A leucine on a short helix is the landmark of this site on the chemotaxis protein CheW from Brachyspira, with strands and loops making up the surface around it.

Target sequence: MLDNQKINASEIAQIGGVGIGAEENASTEPSQQFLVFKIDNEEYALDVLSIEGIVGVTTITPVPGSPKYMRGLINLRGNILHIVDIRMRFGLERRDDRSIENDVIIVISTSNRRFGILADMVSDVITVYESQMTATPIANVSGLQISNVIRLENKIIMVLPIEDIVKSNDAISKAIV

Starting antibody Fv: VH: QVQLQESGPGLVKPSETLSLTCTVSGFPVSLNLLHWVRQAPGKGLEWLGVILGELFRHYNTPFTSRLTISVDTSKNQFSLKLSSVTAADTAVYYCARYKEFSLLHWGQGTLVTVSS VL: EIVLTQSPDFQSVTPKEKVTITCRASQSVGNDLHWYQQKPDQSPKLLIKHATQSMSGIPSRFSGSGSGTDFTLTINSLEAEDAATYYCQQNNKLPLTFGQGTKLEIK

The predicted pose of the binder on its target:
């Protein structure tokens, strides 16, 4: 499964400093590490320390009555994990015609939730300095607000608000905990 | 059943390379954040580094020039190499799995002594 | 690097008494602070994650509190088996760091 993940060399070169080999100004500026991944050719990032693991897609069992952004459940060696569809969580249309057999599931833990997200691929892990992070009030999409972006030389990558992905008032939110 | 087990030589000569292997079961090494931590005799815990498959490695600052962490997916193992060791590198070495936003699963540890 | 400072370094304690161990972070770690117990010749065991969340199977006498920079591990009514060294650990940023440890002994 992981052997099918492709790291785009041009994207790595565009993600400032990673892969260039330039030394960081490590003595003064705080930094943080982010996993960069793709959903429908859009790049997103999340704190690498929020990841428990990355697994290949297995059978996702739909849950009757669940919110539409809850794709279903998987069984990870006896442990049940809820899978979130990020496109649906942002209020976008589900891509019913796309095969997900080569996709990955990023297993995420937050302070109160453990769930998986479905991603087309994982690109890289990058080091991001505080000066490259911008707090921005991007408009809400289905109650999910992007609060931070990573500014790179040629692009902006949205940081997933993982604490807010599972809505607190959804019936399934209690089962995820 | 999740299990991590450290293995390697218990005695290493100064200036040589300390080499340890963590054999894991119950989860794949290529798909998890895997850590090395050490504890010198009578001292506290010291974090050495982390690996996420082929995607990511990060080493604690004092070790960036001497430490290598790698995975072997075919054997479901990950390893540590620490070059140019001194007596200060004598410690119990633990491998650990990051889960539930913490270091949840630990090996039993293996003592490595650096001595002539 | 985020430095965690524990207090006290050592405490000798009578059974059934309340024990309080503090951990102070050099900068805010939010709730990304965890507590471990290490008994002699054993690997560390996670007790409390996310500052306040007790792990499954941990006796109810253990509790954690705090956020940001100041954290506390409390043992209400100490038992003999609680003699161990306790560590706080943060994962807000790499490198992961541990406190220097607090050794508890039974009088």

All structures and changes in binding here come from computation, not experiment. Numbering is sequential along each chain; H: and L: mark the antibody's heavy and light chains, and unprefixed residues belong to CheW.

That leucine, Leu49, starts out against H:Tyr98, H:Phe101 and L:Leu94. Nearby, H:Phe56 lies against Gln33, Val48 and Val125, and CDR-H1 forms a backbone hydrogen bond with Ile54. Each variant is made from the parent, the best design so far, and compared with it.

Variant 1 changes H:leucine 31 to threonine and H:phenylalanine 101 to tyrosine. The leucine rests on Ile54 and bonds to its backbone, while the phenylalanine covers Leu49, Ser50 and Ser109. The pair is predicted to impair binding greatly and is dropped. Both new residues keep the old contacts, and H:Tyr101 adds Thr110, so the contacts do not explain the loss.

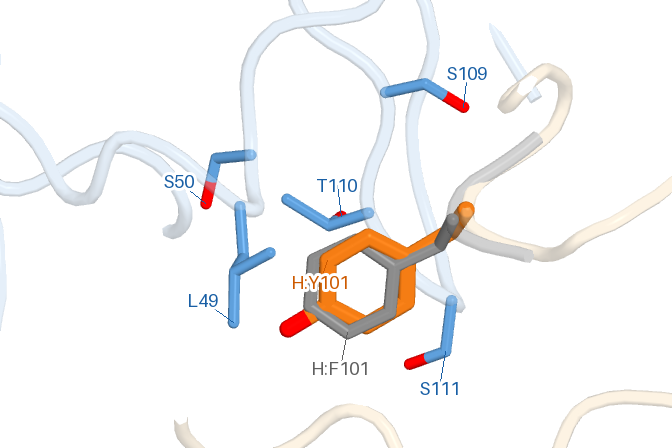
H:phenylalanine 101 to tyrosine near Leu49, Ser109 and Thr110, with the old side chain gray, the new one orange and target residues blue. Throughout, dashed lines are the polar contacts of just the one model drawn; only those that persist from model to model count as bonds in the text.

Variant 2 changes L:asparagine 92 to valine, at a CDR-L3 position that only grazes Leu49. A much weaker binder is expected, and the parent stays. The valine brushes Asp47 and Leu49 in a shifted pose, where H:Leu55 gains Val125 but H:Leu33 loses Ile51. The cost may lie in how the whole antibody sits.

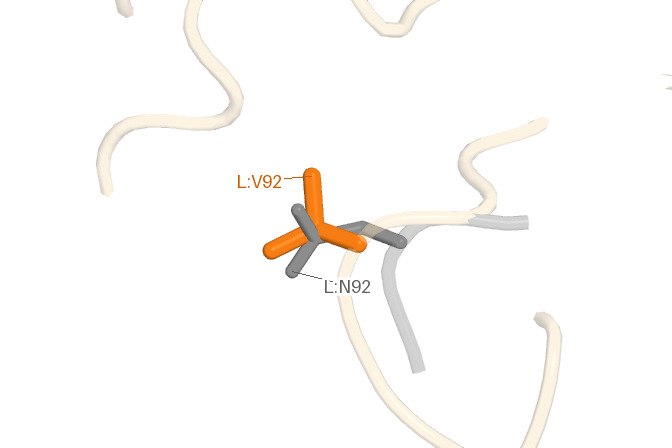
L:asparagine 92 to valine, with no target residue close enough to draw.

Variant 3 takes L:leucine 94 to lysine, replacing a side chain that lies against Gln33 and Leu49. Predicted binding is about the same, and the mutation is not kept. The antibody adopts a different pose, with the lysine touching Asn102 and bonding to its backbone. The tie therefore says little about whether lysine suits the original spot.

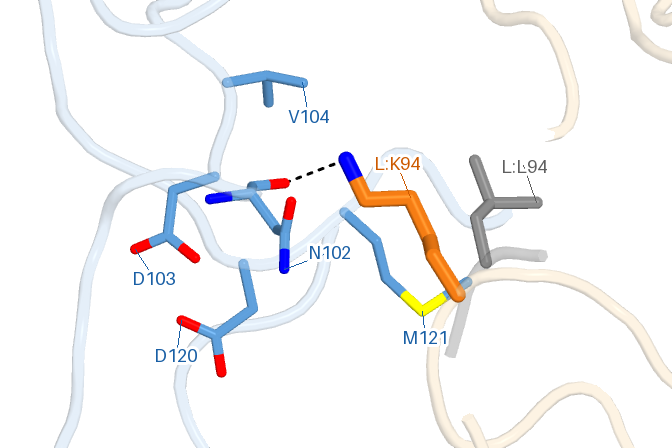
L:leucine 94 to lysine near Asn102, with the parent laid onto the new pose.

In variant 4 the mutation is H:serine 30 to tyrosine, at a CDR-H1 position with no lasting target contact. It is predicted to impair binding, so serine stays. The tyrosine finds no stable partner either, the pose shifts, and H:Phe101 loses Leu49. The added bulk may unsettle packing elsewhere.

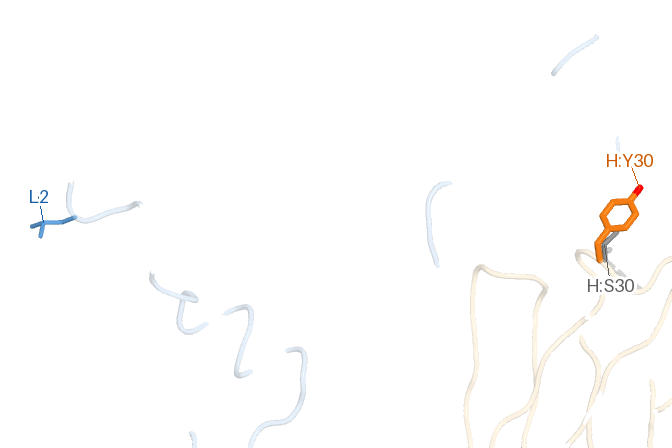
H:serine 30 to tyrosine, shown with Leu2.

Variant 5 changes L:histidine 50 to leucine in CDR-L2, where the histidine rests on Ser111. It is expected to be a far weaker binder and is set aside. No reliable pose emerges. Plausibly, a flat, polar ring suits this polar loop better than a branched hydrocarbon does.

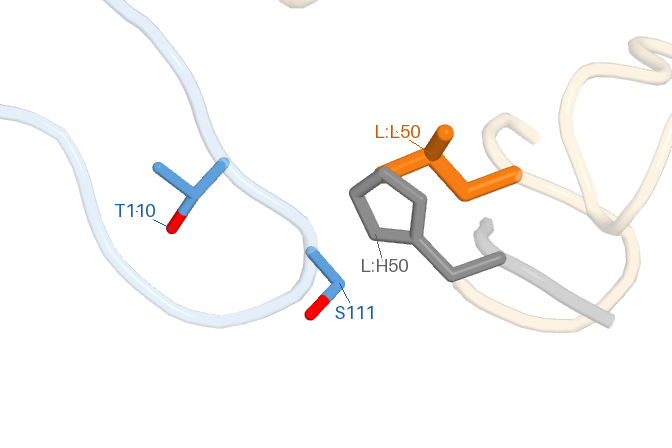
L:histidine 50 to leucine beside Thr110 and Ser111.

Variant 6 combines H:leucine 52 to tryptophan with H:leucine 55 to tyrosine in CDR-H2. The first leucine skims Ile54, and the second sits on Val122. Together the mutations are predicted to impair binding severely, and both are dropped. The complex cannot be modelled with confidence. Larger rings may crowd the target's strands, though neither is tested alone.

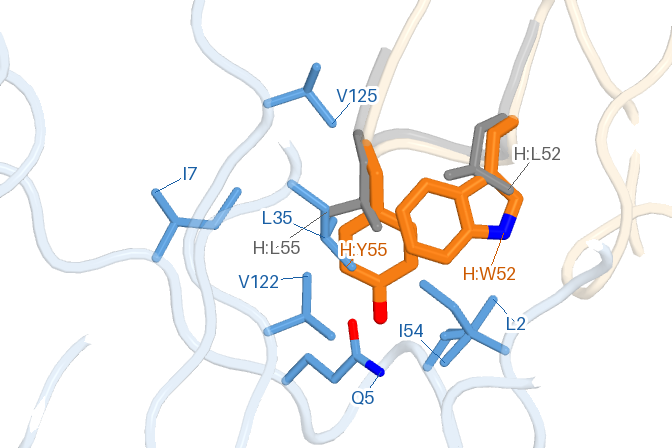
H:leucine 52 to tryptophan and H:leucine 55 to tyrosine, laid onto the parent's pose near Ile54, Val122 and Val125.

Variant 7 changes H:lysine 99 to glycine in CDR-H3. The lysine lies against Glu52 but also near the positive charge of Arg114. The mutation is predicted to improve binding, and this variant becomes the parent. Glycine hardly reaches Glu52, while H:Phe101 gains Thr110. Relief of charge repulsion is a likely reason, perhaps helped by a more flexible loop.

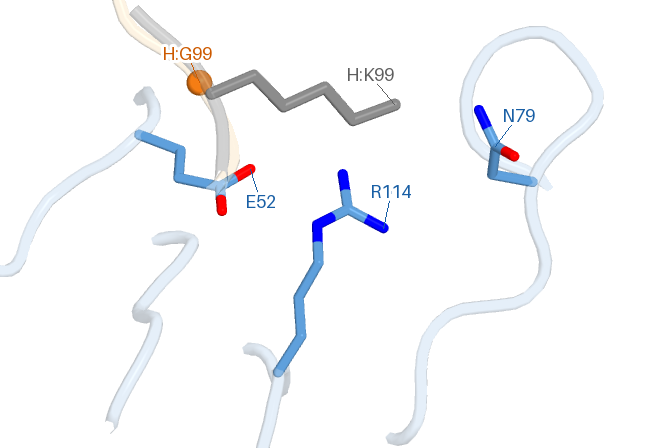
H:lysine 99 to glycine near Glu52 and Arg114.

Variant 8 takes H:glutamate 54 to aspartate, shortening a CDR-H2 side chain with no consistent target partner. The result is expected to be a weaker binder, so glutamate remains. Aspartate also lacks a partner, and the pose shifts. The contacts offer no clear cause.

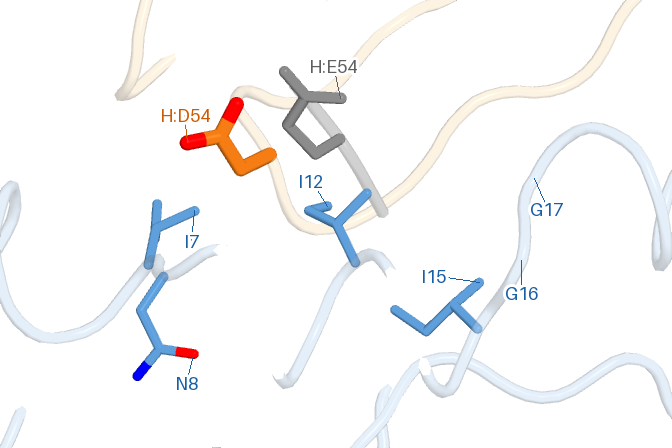
H:glutamate 54 to aspartate, shown with Ile7, Asn8 and Ile12.

Variant 9 pairs H:leucine 33 to tyrosine with H:phenylalanine 101 to tyrosine. The leucine meets Ile51, and the phenylalanine now spans Leu49, Ser50, Ser109 and Thr110. Binding is predicted to be badly impaired, and the parent stands. There is no trustworthy pose to inspect. Tyrosine may be too large beside Ile51, or the hydroxyl at H:101, shared with variant 1, may be poorly accommodated.

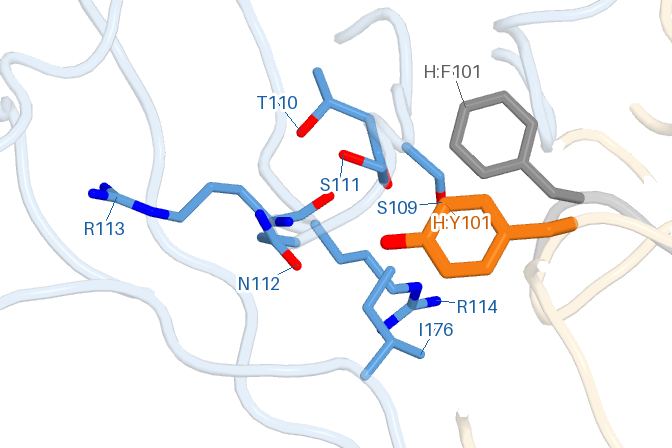
H:phenylalanine 101 to tyrosine, laid onto the parent's pose near Ser109, Thr110 and Ser111.

Variant 10 changes H:leucine 52 to arginine and H:phenylalanine 101 to valine. In this parent the leucine lightly touches Val48 and Val125, and the phenylalanine covers the same patch as before. A far weaker binder is expected, and neither mutation is kept. The pose is uncertain. Placing a charge beside two valines could be costly, but its effect cannot be separated from the change at H:101.

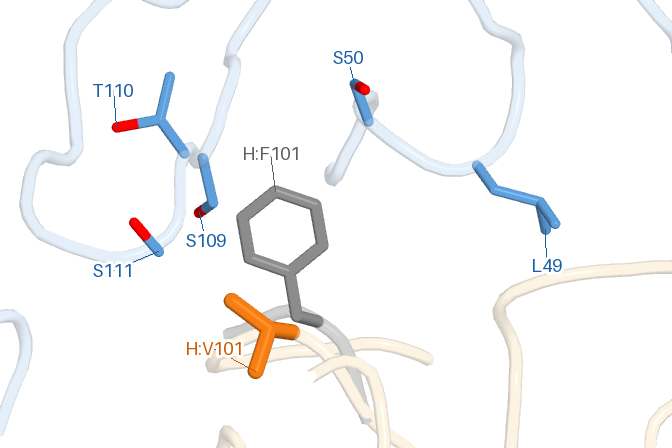
H:phenylalanine 101 to valine, laid onto the parent's pose near Leu49, Ser50 and Ser109.

Variant 11 changes H:leucine 31 to aspartate and H:asparagine 32 to tyrosine. The leucine holds Ile54 through packing and a backbone bond, while the asparagine only grazes Glu52 and Gly53. The pair is predicted to improve binding and is carried forward. H:Asp31 keeps the backbone bond without the packing, and H:Tyr32 lies against Glu52 and Gly53. H:Leu33 gains a backbone-to-backbone bond with Glu52, although H:Phe101 loses Thr110. Closer pairing of CDR-H1 with this strand probably explains the gain, which belongs to the two mutations jointly.

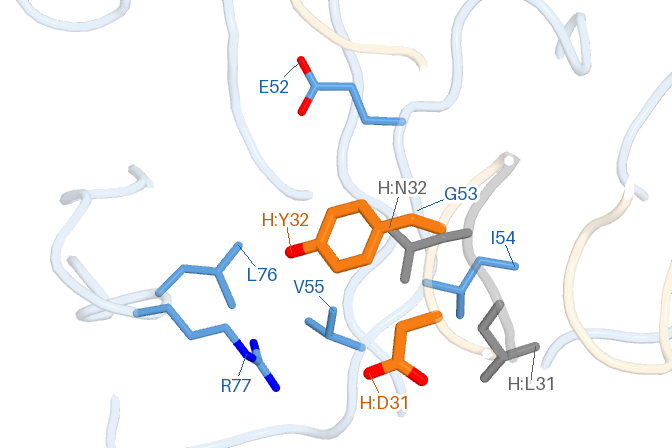
H:leucine 31 to aspartate and H:asparagine 32 to tyrosine along Glu52, Gly53, Ile54 and Val55.

Variant 12 takes L:leucine 96 to tryptophan, at a CDR-L3 position that presses on Leu49 in the parent. This is expected to be a much weaker binder, and leucine stays. No dependable pose is found. With several side chains already around Leu49, there is probably no room for an indole ring.

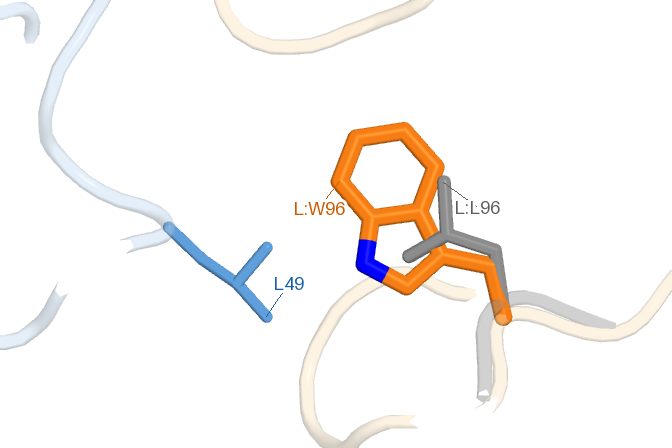
L:leucine 96 to tryptophan, laid onto the parent's pose beside Leu49.

In variant 13 the mutation is H:glutamate 100 to serine. The glutamate bonds to Glu52 through its own backbone. Binding is predicted to be essentially unchanged, and the parent is retained. Serine only brushes Glu52 and Ser109, but H:Tyr32 gains Val55 and H:Tyr98 gains Ile51. The added packing may offset the lost bond.

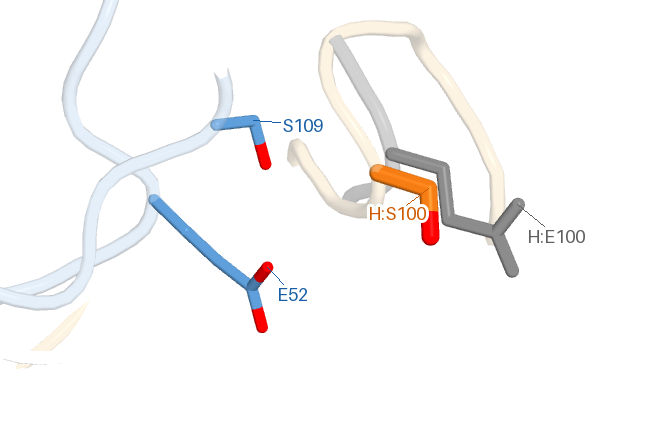
H:glutamate 100 to serine near Glu52 and Ser109.

Variant 14 combines H:phenylalanine 101 to serine with L:asparagine 91 to threonine. The phenylalanine covers Leu49, Ser50 and Ser109, and the asparagine just reaches Leu49. The variant is expected to be a stronger binder and becomes the parent. H:Ser101 trades the ring's packing for a hydrogen bond to the Ser109 backbone, L:Thr91 still only skims Leu49, and H:Tyr32 loses Gly53. A short side chain satisfying a backbone polar group is a plausible benefit, though the threonine may also contribute.

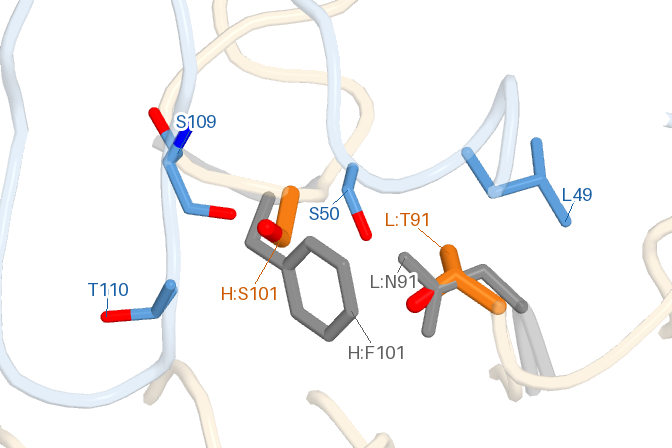
H:phenylalanine 101 to serine and L:asparagine 91 to threonine near Leu49, Ser50 and Ser109.

Variant 15 changes L:asparagine 31 to phenylalanine and L:leucine 94 to lysine. The asparagine grazes Ser111, and the leucine rests on Gln33 and Leu49. The pair is predicted to impair binding sharply and is dropped. The antibody cannot be placed reliably. The lysine alone is neutral in variant 3, which casts suspicion on the phenylalanine, but that result involves another parent and a different pose.

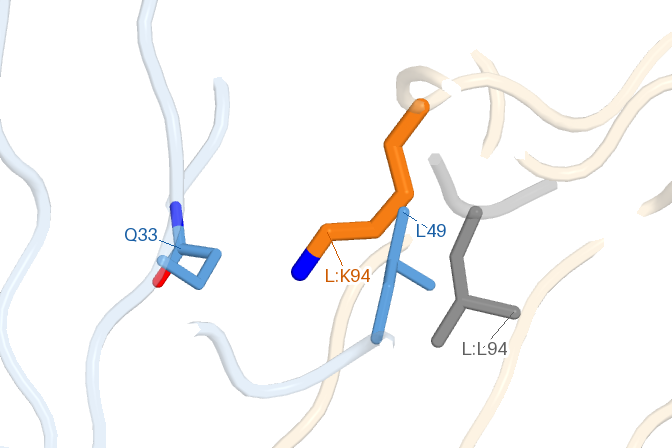
L:leucine 94 to lysine beside Gln33 and Leu49.

Variant 16 pairs H:leucine 55 to lysine with H:glycine 99 to alanine. The leucine now spans Val122, Asp124 and Val125, while the glycine scarcely meets Glu52. Predicted binding holds about level, and the parent stays. Lysine keeps only Val122, alanine settles against Glu52, and H:Tyr32 regains Gly53. Losses and gains may cancel, or both mutations may matter little.

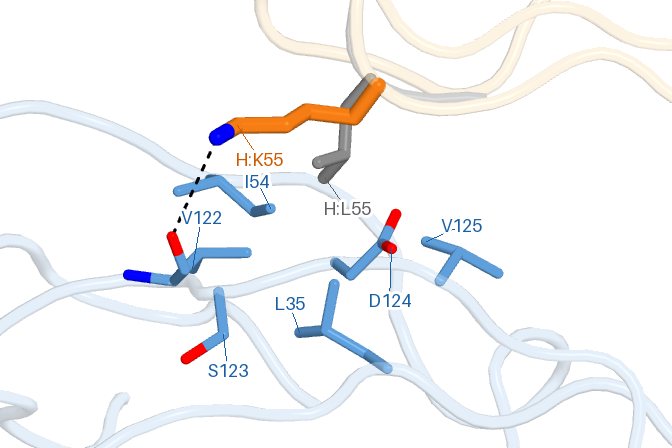
H:leucine 55 to lysine near Val122, Asp124 and Val125.

The best design is variant 14, expected to be a far stronger binder than the start. It carries H:Asp31, H:Tyr32, H:Gly99, H:Ser101 and L:Thr91.

Final sequence: VH: QVQLQESGPGLVKPSETLSLTCTVSGFPVSDYLLHWVRQAPGKGLEWLGVILGELFRHYNTPFTSRLTISVDTSKNQFSLKLSSVTAADTAVYYCARYGESSLLHWGQGTLVTVSS VL: EIVLTQSPDFQSVTPKEKVTITCRASQSVGNDLHWYQQKPDQSPKLLIKHATQSMSGIPSRFSGSGSGTDFTLTINSLEAEDAATYYCQQTNKLPLTFGQGTKLEIK

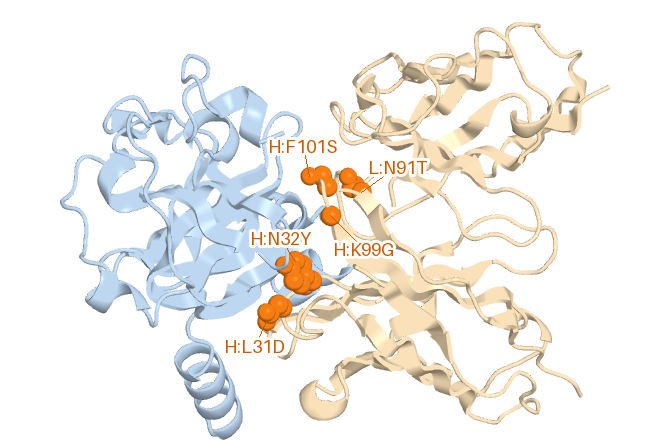
The final complex, with CheW pale blue, the antibody pale orange and side chains that differ from the start as orange spheres.

For this target, the predictions favor a snug hydrophobic collar around Leu49, formed by L:Leu94, L:Leu96 and H:Tyr98, which also bonds to its backbone. Beside it, leucines at H:33, H:52 and H:55 cover Ile51, Ile54 and Val122, and the ring of H:Phe56 covers Gln33, Val48 and Val125. H:Phe56 and H:Tyr98 are never varied, so their roles rest on modelled contacts alone.

The favored polar contacts mostly involve the target's backbone: H:Asp31 and H:Leu33 pair with Ile54 and Glu52, H:Ser101 bonds to Ser109, and L:Gln53 bonds to Ser111 alongside L:His50. The predictions also favor a small, uncharged residue at H:99 near Arg114 and, each within its paired mutation, an aromatic ring at H:32 and a small hydroxyl side chain at H:101. They disfavor tryptophan at L:96, leucine at L:50, valine at L:92 and the tested combinations that enlarge H:33 or H:52. Even positions without steady contacts call for care, since tyrosine at H:30 and aspartate at H:54 each shift the pose and are predicted to impair binding.